Designing an antibody Fv against ribosomal protein uL23

The most distinctive residue at this site is the valine that ends the target chain, which sits between the heavy and light domains of the starting antibody Fv. The target is large ribosomal subunit protein uL23 from an unclassified member of the Actinomycetota. Every structure here is a prediction, and every outcome is inferred from those predictions rather than measured.

Target sequence: MKDPRDIIISPIVSEKSYAAVEQKQYSFYIDPRVDKEEVKKAFEKIFNVTVLSVNTINVKAKPKRLGKSTGYSARMKKAIVKVGKKDKIDFFESTV

Starting Fv: VH: QVQLVQSGAEVKKPGSSVKVSCKASGGTFSTSTISWVRQAPGQGLEWMGRIFPALDYTNYAQKFQGRVTITADESTSTAYMELSSLRSEDTAVYYCASKMKDEDDPDVEEDIWGQGTMVTVSS VL: DIQMTQSPSSLSASVGDRVTITCRASQGVSNRLAWYQQKPGKAPKLLIYDVSTLDTGVPSRFSGSGSGTDFTFTISSLQPEDIATYYCQQYYGDTRTFGGGTKVEIK

Here is the predicted structure of the unmutated complex.
Amino acid sequence: MKDPRDIIISPIVSEKSYAAVEQKQYSFYIDPRVDKEEVKKAFEKIFNVTVLSVNTINVKAKPKRLGKSTGYSARMKKAIVKVGKKDKIDFFESTV
Amino acid sequence: QVQLVQSGAEVKKPGSSVKVSCKASGGTFSTSTISWVRQAPGQGLEWMGRIFPALDYTNYAQKFQGRVTITADESTSTAYMELSSLRSEDTAVYYCASKMKDEDDPDVEEDIWGQGTMVTVSS
Amino acid sequence: DIQMTQSPSSLSASVGDRVTITCRASQGVSNRLAWYQQKPGKAPKLLIYDVSTLDTGVPSRFSGSGSGTDFTFTISSLQPEDIATYYCQQYYGDTRTFGGGTKVEIK
Repeated sequence: MKDPRDIIISPIVSEKSYAAVEQKQYSFYIDPRVDKEEVKKAFEKIFNVTVLSVNTINVKAKPKRLGKSTGYSARMKKAIVKVGKKDKIDFFESTV
Repeated sequence: QVQLVQSGAEVKKPGSSVKVSCKASGGTFSTSTISWVRQAPGQGLEWMGRIFPALDYTNYAQKFQGRVTITADESTSTAYMELSSLRSEDTAVYYCASKMKDEDDPDVEEDIWGQGTMVTVSS
Repeated sequence: DIQMTQSPSSLSASVGDRVTITCRASQGVSNRLAWYQQKPGKAPKLLIYDVSTLDTGVPSRFSGSGSGTDFTFTISSLQPEDIATYYCQQYYGDTRTFGGGTKVEIK
């Protein structure tokens, strides 16, 4: 199993992602090479929570400019992770 | 019982750096956000930044971007805040703060602040 | 970063008075709005989060309201132990911002 710290990249900050927190759904960018079960295990280990479901979404590479050259952004994968009612992920809910 | 204990007061010269430590005990350090907030004498609260140790993920207030570095050592449950290029207006009490679960009773979660570290910058 | 404008900067009221403090954000904060109390020489204490939710053990005379960018903190009947400076704070997204604070004194 891949190291959980290498699977979870960063939180997704948007009005949509924060609205989903009311339903105990937390959105993260994750390693594009992992499946739902690996995401579930990584979140349970890192955050010490019970994961009820995982949905993943592939994010298409986008063309980008770097000076006079062009290329593509790195391929990305989103995970929407639903946790138990008593659980929370501090990133989205901590006041400090 | 969760506690955050900070390093002692420091007196610094302009242009130098300061590194304040914040040691957590009795709590779930790696999965909790550790934040730094300062307060100059007679002034309001100013949020500086935070770290999420398990992912080594940091965010800084725009005012401090480029001068502040927040790090964490999970093995010692200690967060650090380093502020460089100090000026007299950086004289303040520096707090660390978190909301941590108790290691022995994970149903207990408290808003915890360190005791504060006075940093004085004087010529 | 989201700016928080808090008013008034200070106020003086009698015991039993209703006290109202306002806070305005430079953009919407998705109800991620908190109120803190700080007494002299002490670290701040969280009173209210998510606009209107009282933290555990906080007396019911404290309340919060508002939406969008405009928020209000109320002490329904000021008590002597409520002498403190009060701060609003947004916690939407990656960063946090405190308001400038309101010093509350007893006449």

Binder residues carry H: or L: for the heavy or light chain, and target residues have no prefix. Numbering is sequential along each chain and follows no antibody scheme. Each variant is made from the working design, the best so far, and compared with it.

At the outset, the target's tail, S94 to V96, meets CDR-L3 and nearby residues of both chains. CDR-H2 covers a largely hydrophobic surface including I8, P11, F47 and F91, while CDR-L1 and CDR-L3 share Y18.

We begin with L:D94E in CDR-L3, which the calculation treats as neutral. The aspartate only grazes V13, and the longer glutamate brushes P11 and F91 as well without settling against any of them. The starting Fv remains the working design.

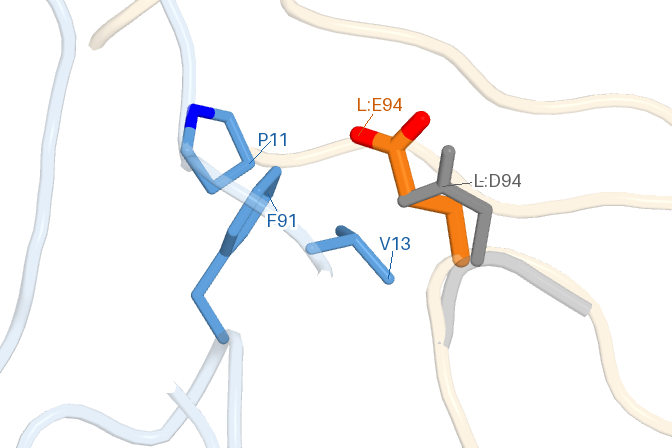
L:D94E beside P11, V13 and F91, with the old side chain in gray, the new one in orange and target residues in blue. These views use one predicted model apiece and draw its polar contacts as dashes; the text follows the consensus of the predictions, so the two can differ.

H:Y57S in CDR-H2 comes out about even and is not kept. Tyrosine lies against S10, P11 and F91, whereas serine retains only F91. Elsewhere, H:L55 picks up F47 and L:R96 loses its hydrogen bond to the V96 backbone. The ring appears dispensable despite its reach.

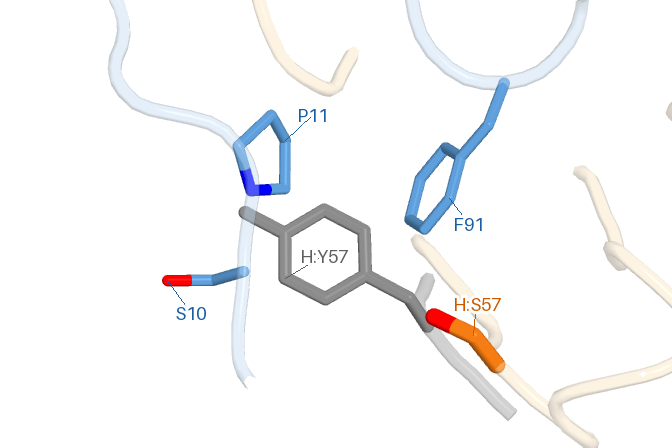
H:Y57S with target residues S10, P11 and F91.

H:S98N, at the base of CDR-H3, makes no real difference, so serine stays. Either side chain just skims V96, and the neighboring H:A97 loses its contact with that valine at no evident cost.

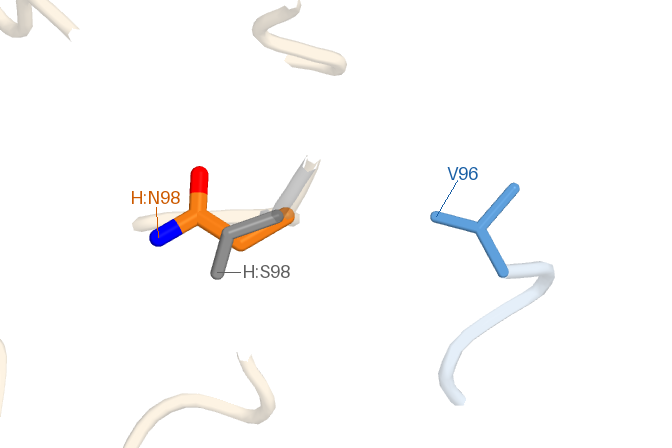
H:S98N next to the target's V96.

With H:Y57F, the calculation has no preference, and the working design stands. Phenylalanine covers S10, P11 and F91 as tyrosine does, suggesting that the hydroxyl adds little. H:R50 comes to rest against F91, while L:R32 leaves Y18.

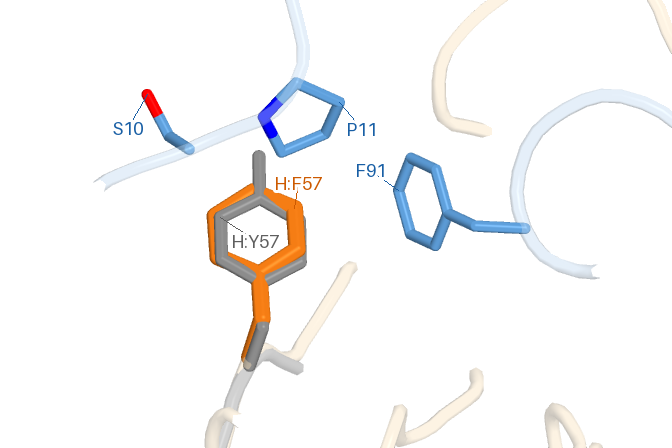
H:Y57F alongside S10, P11 and F91.

L:Y92N in CDR-L3 is a tie and is set aside. Tyrosine leans on Y18 and hydrogen-bonds to the E15 backbone, while asparagine finds no lasting contact, and L:R32 also comes off Y18. Heavy-chain gains may compensate: H:R50 bonds to Y18 and touches F91, and H:L55 reaches S10.

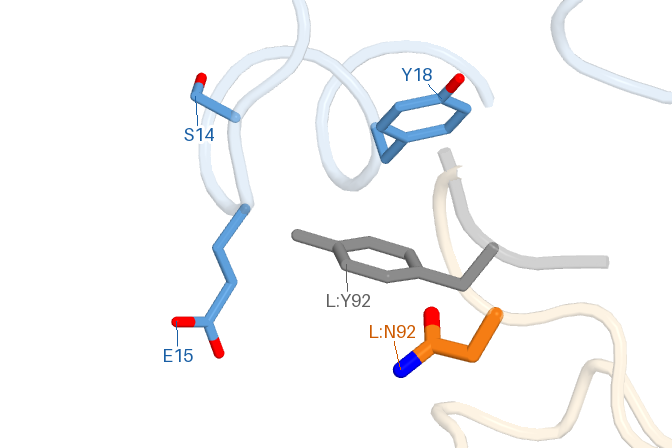
L:Y92N with S14, E15 and Y18.

H:S98M is neither favored nor disfavored, and is not adopted. Methionine offers much more nonpolar surface than serine, yet it too only grazes V96. H:R50 gains contact with F91, and H:E109 no longer sits close to the like-charged D90, without apparent benefit.

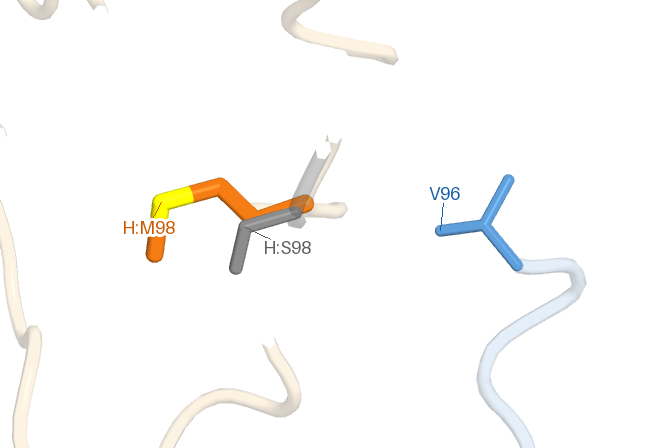
H:S98M near V96.

L:D55E in CDR-L2 leaves the prediction, and the working design, unchanged. Neither acid has a consistent partner on the target, so the extra methylene presumably has nothing to act on. The H:R50 contact with F91 turns up here too.

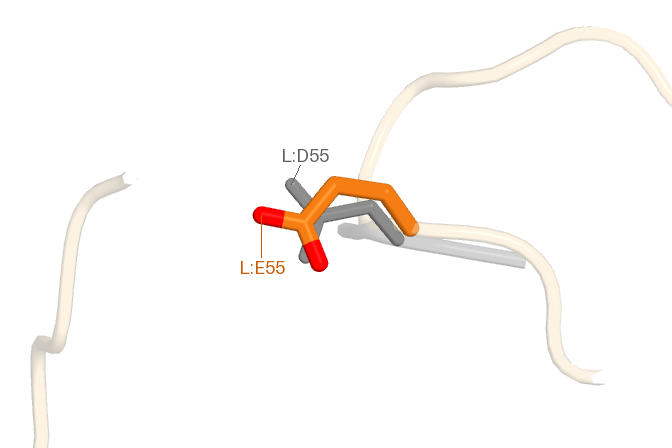
L:D55E, with no target residue near enough to draw.

The calculation is indifferent to H:S98T, and serine is retained. Threonine stays at the fringe of V96, and H:R50 loses its hydrogen bond to the F91 backbone. With amide, long nonpolar and branched side chains all behaving alike, this position seems to have little hold on the target.

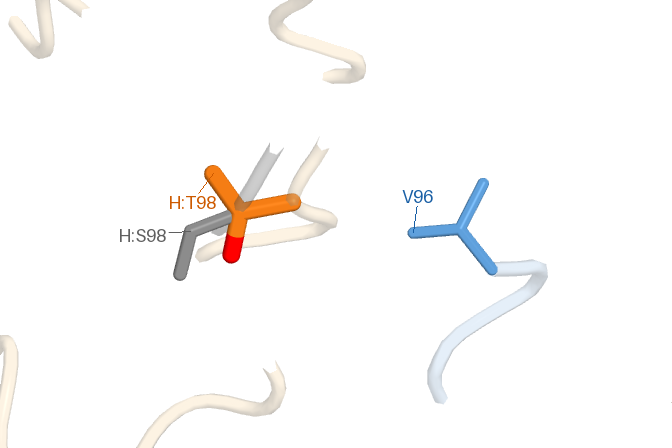
H:S98T beside V96.

L:S30G in CDR-L1 finishes level with the working design and is dropped. Glycine gives up serine's faint touch on Y18, and L:Y92 loses both Y18 and its bond to the E15 backbone. New contacts may offset this, with H:L55 on F28, H:R50 on F91 and L:D94 on V13.

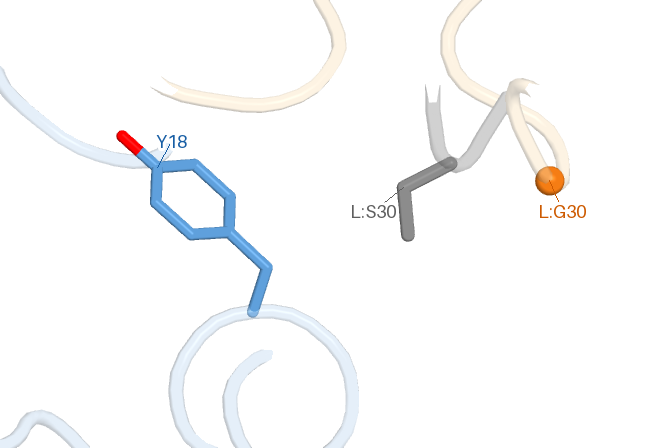
L:S30G and the target's Y18.

L:R32Y is a draw, so arginine remains. Both side chains lie against Y18, but tyrosine cannot keep the salt bridge to E22. Hydrogen bonds from H:A54 to R5 and from L:Y92 to E15 also go, while packing is added at I46, F91 and V13. The E22 salt bridge does not look essential.

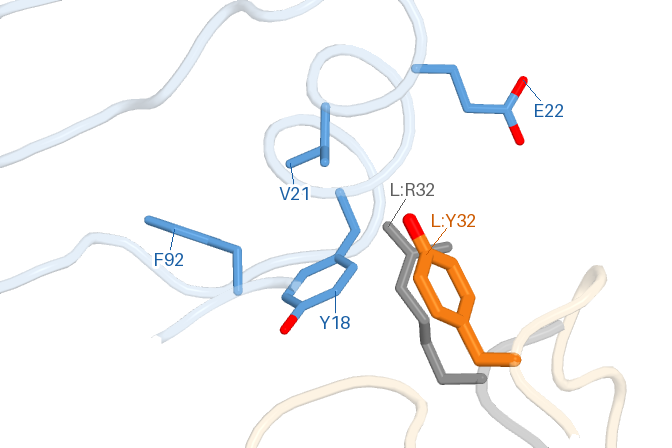
L:R32Y among Y18, V21, E22 and F92.

H:S32R in CDR-H1 has no net effect and is not carried forward. Serine lightly touches D90, so an arginine might be expected to pair with that carboxylate, but it makes no stable target contact. H:E109 meanwhile loses its salt bridge to K88, and H:R50 settles on F91.

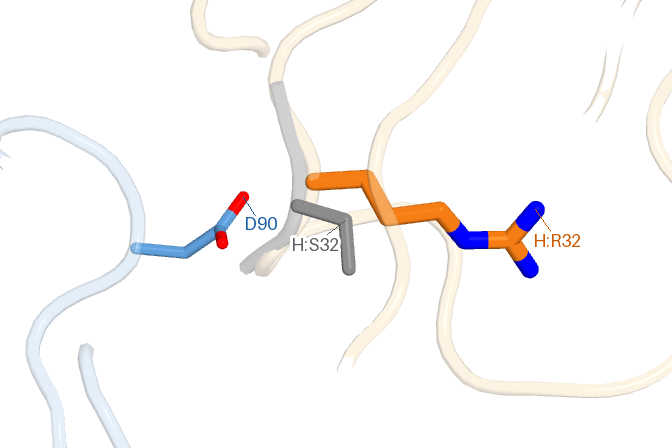
H:S32R near D90.

L:R96L in CDR-L3 is favored by the calculation and joins the working design. Arginine rests on V96 and hydrogen-bonds to the backbone of S94, T95 and V96. Leucine keeps only the nonpolar contact with V96. The heavy chain adjusts as well: H:T33 gives up its bonds to D90, lies against F91, and bonds to S94 and the V96 backbone, while H:R50 loses its bond to the F91 backbone.

A plausible reading is that leucine suits the valine side chain without the cost of burying a charge between the domains, while H:T33 takes over some of the tail's polar needs.

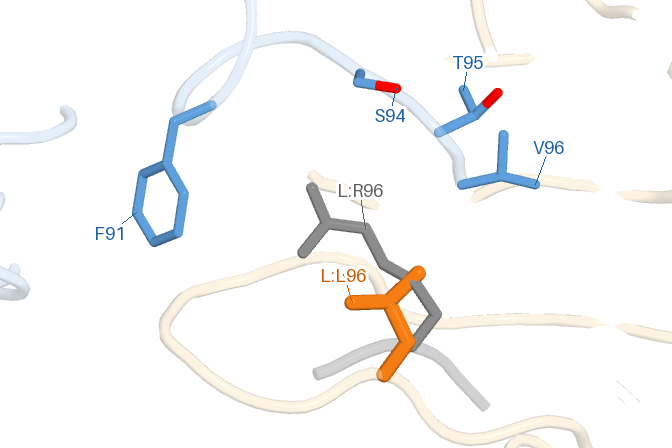
L:R96L with F91, S94, T95 and V96.

On that background, L:Y91D is disfavored and is discarded. Tyrosine spans S94 and T95, but aspartate reaches only T95, and H:T33 loses its newly acquired contacts with F91, S94 and V96. A fresh salt bridge from H:K101 to D90 does not make up the difference. The ring probably helps position the tail in a way that a short, charged side chain cannot.

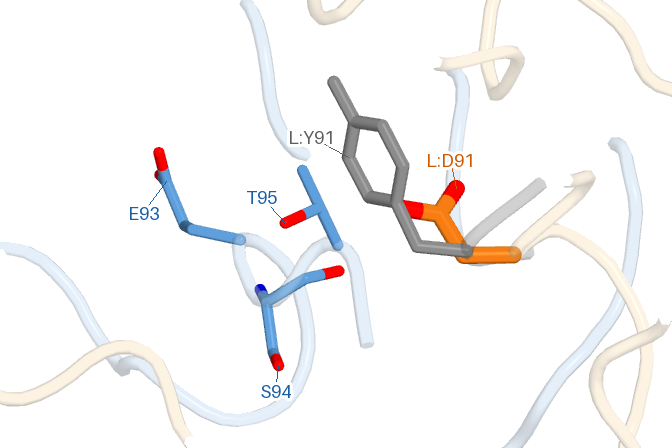
L:Y91D beside E93, S94 and T95.

The calculation favors L:G93L, which is carried forward with L:R96L. Glycine offers only a backbone hydrogen bond to Y18. Leucine preserves that bond and lays its side chain across V13, S14 and Y18. The adjacent L:Y92 cedes V13 and S14, and L:L46 comes off T95, while L:D94 gains V13 and H:L55 gains S10. The benefit likely comes from covering this partly nonpolar patch without disturbing the backbone bond.

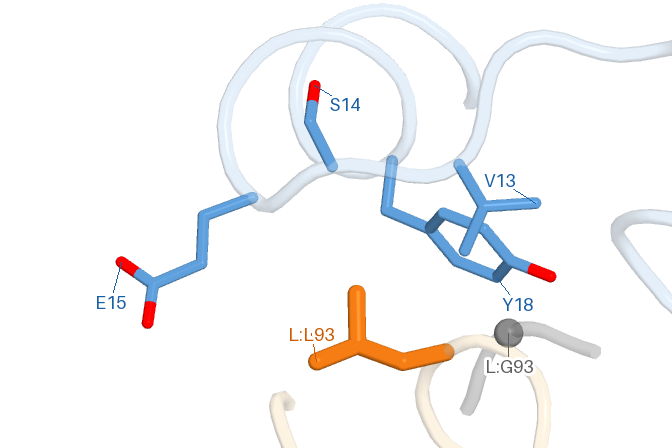
L:G93L with V13, S14, E15 and Y18.

H:S35D/H:A97V is strongly disfavored, and neither mutation is kept. Both positions contact V96 before and after. H:T33 loses its hydrogen bond to the V96 backbone, while H:R50 gains bonds to the backbone of S94 and T95, so the contacts alone hardly explain so large a drop. Aspartate may bury a negative charge near the target's terminal carboxylate, or valine may crowd the pocket. The pair does not tell us which mutation is responsible.

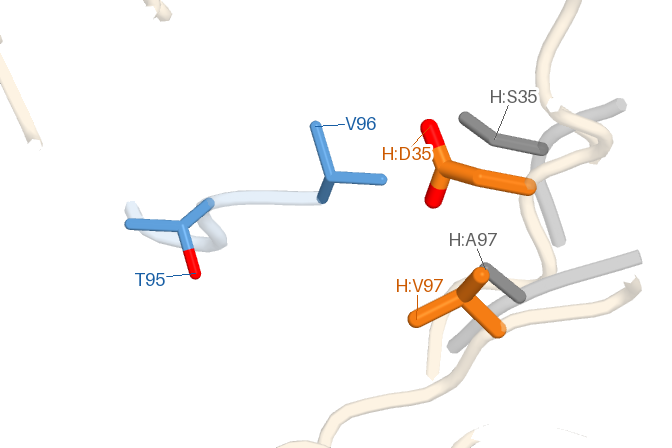
H:S35D/H:A97V around T95 and V96.

H:A54V/H:Y57N in CDR-H2 is favored by the calculation and enters the working design. At H:54, alanine's backbone hydrogen bond to R5 gives way to valine nestling against R5, I46 and F47. At H:57, asparagine keeps P11 but releases S10 and F91, and H:R50 switches from leaning on F91 to bonding with its backbone. Better hydrophobic coverage by valine is an attractive explanation, since the earlier H:57 mutations are neutral. Still, neither of these mutations is tested alone, so the credit belongs to the pair.

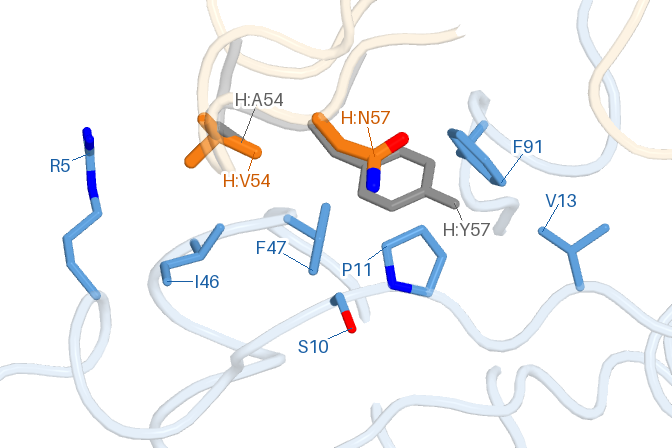
H:A54V/H:Y57N with R5, S10, P11, V13, I46, F47 and F91.

The best design overall is H:A54V/H:Y57N/L:G93L/L:R96L. The calculation favors it over the starting Fv by a wide margin and predicts its interface with confidence.

Final Fv: VH: QVQLVQSGAEVKKPGSSVKVSCKASGGTFSTSTISWVRQAPGQGLEWMGRIFPVLDNTNYAQKFQGRVTITADESTSTAYMELSSLRSEDTAVYYCASKMKDEDDPDVEEDIWGQGTMVTVSS VL: DIQMTQSPSSLSASVGDRVTITCRASQGVSNRLAWYQQKPGKAPKLLIYDVSTLDTGVPSRFSGSGSGTDFTFTISSLQPEDIATYYCQQYYLDTLTFGGGTKVEIK

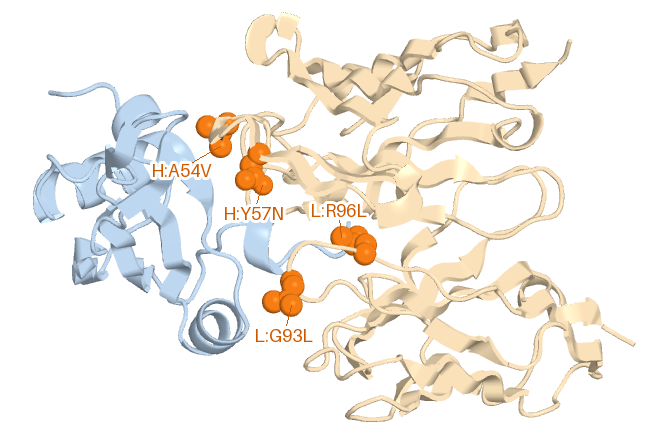
The whole final complex, with the target in pale blue, the binder in pale orange and the side chains that differ from the start as orange spheres.

What the predictions favor on this target is, first, a snug, uncharged pocket for V96, formed here by L:L96 with the small H:S35 and H:A97. Neutral polar groups supply the tail's hydrogen bonds, H:T33 to S94 and V96, and L:Y36 and L:Q89 to T95, with the ring of L:Y91 alongside.

They also favor nonpolar cover on the two flanking patches. L:L93 lies over V13, S14 and Y18 while keeping its backbone bond, and H:F52, H:V54 and H:L55 cover I8, F28, I46, F47 and F91, with the valine supported only in company with H:N57. Salt bridges from H:E74 to R5 and H:E109 to K88 persist in the model, although the latter is lost in one variant without a net penalty.

The predictions argue against replacing L:Y91 with aspartate and, above all, against adding an acid and extra bulk together beside V96. They show little to gain from the mutations tried at glancing positions such as H:32, H:98 and L:30, and prefer medium-sized aliphatic side chains at L:93, L:96 and H:54, where these can rest directly on the target.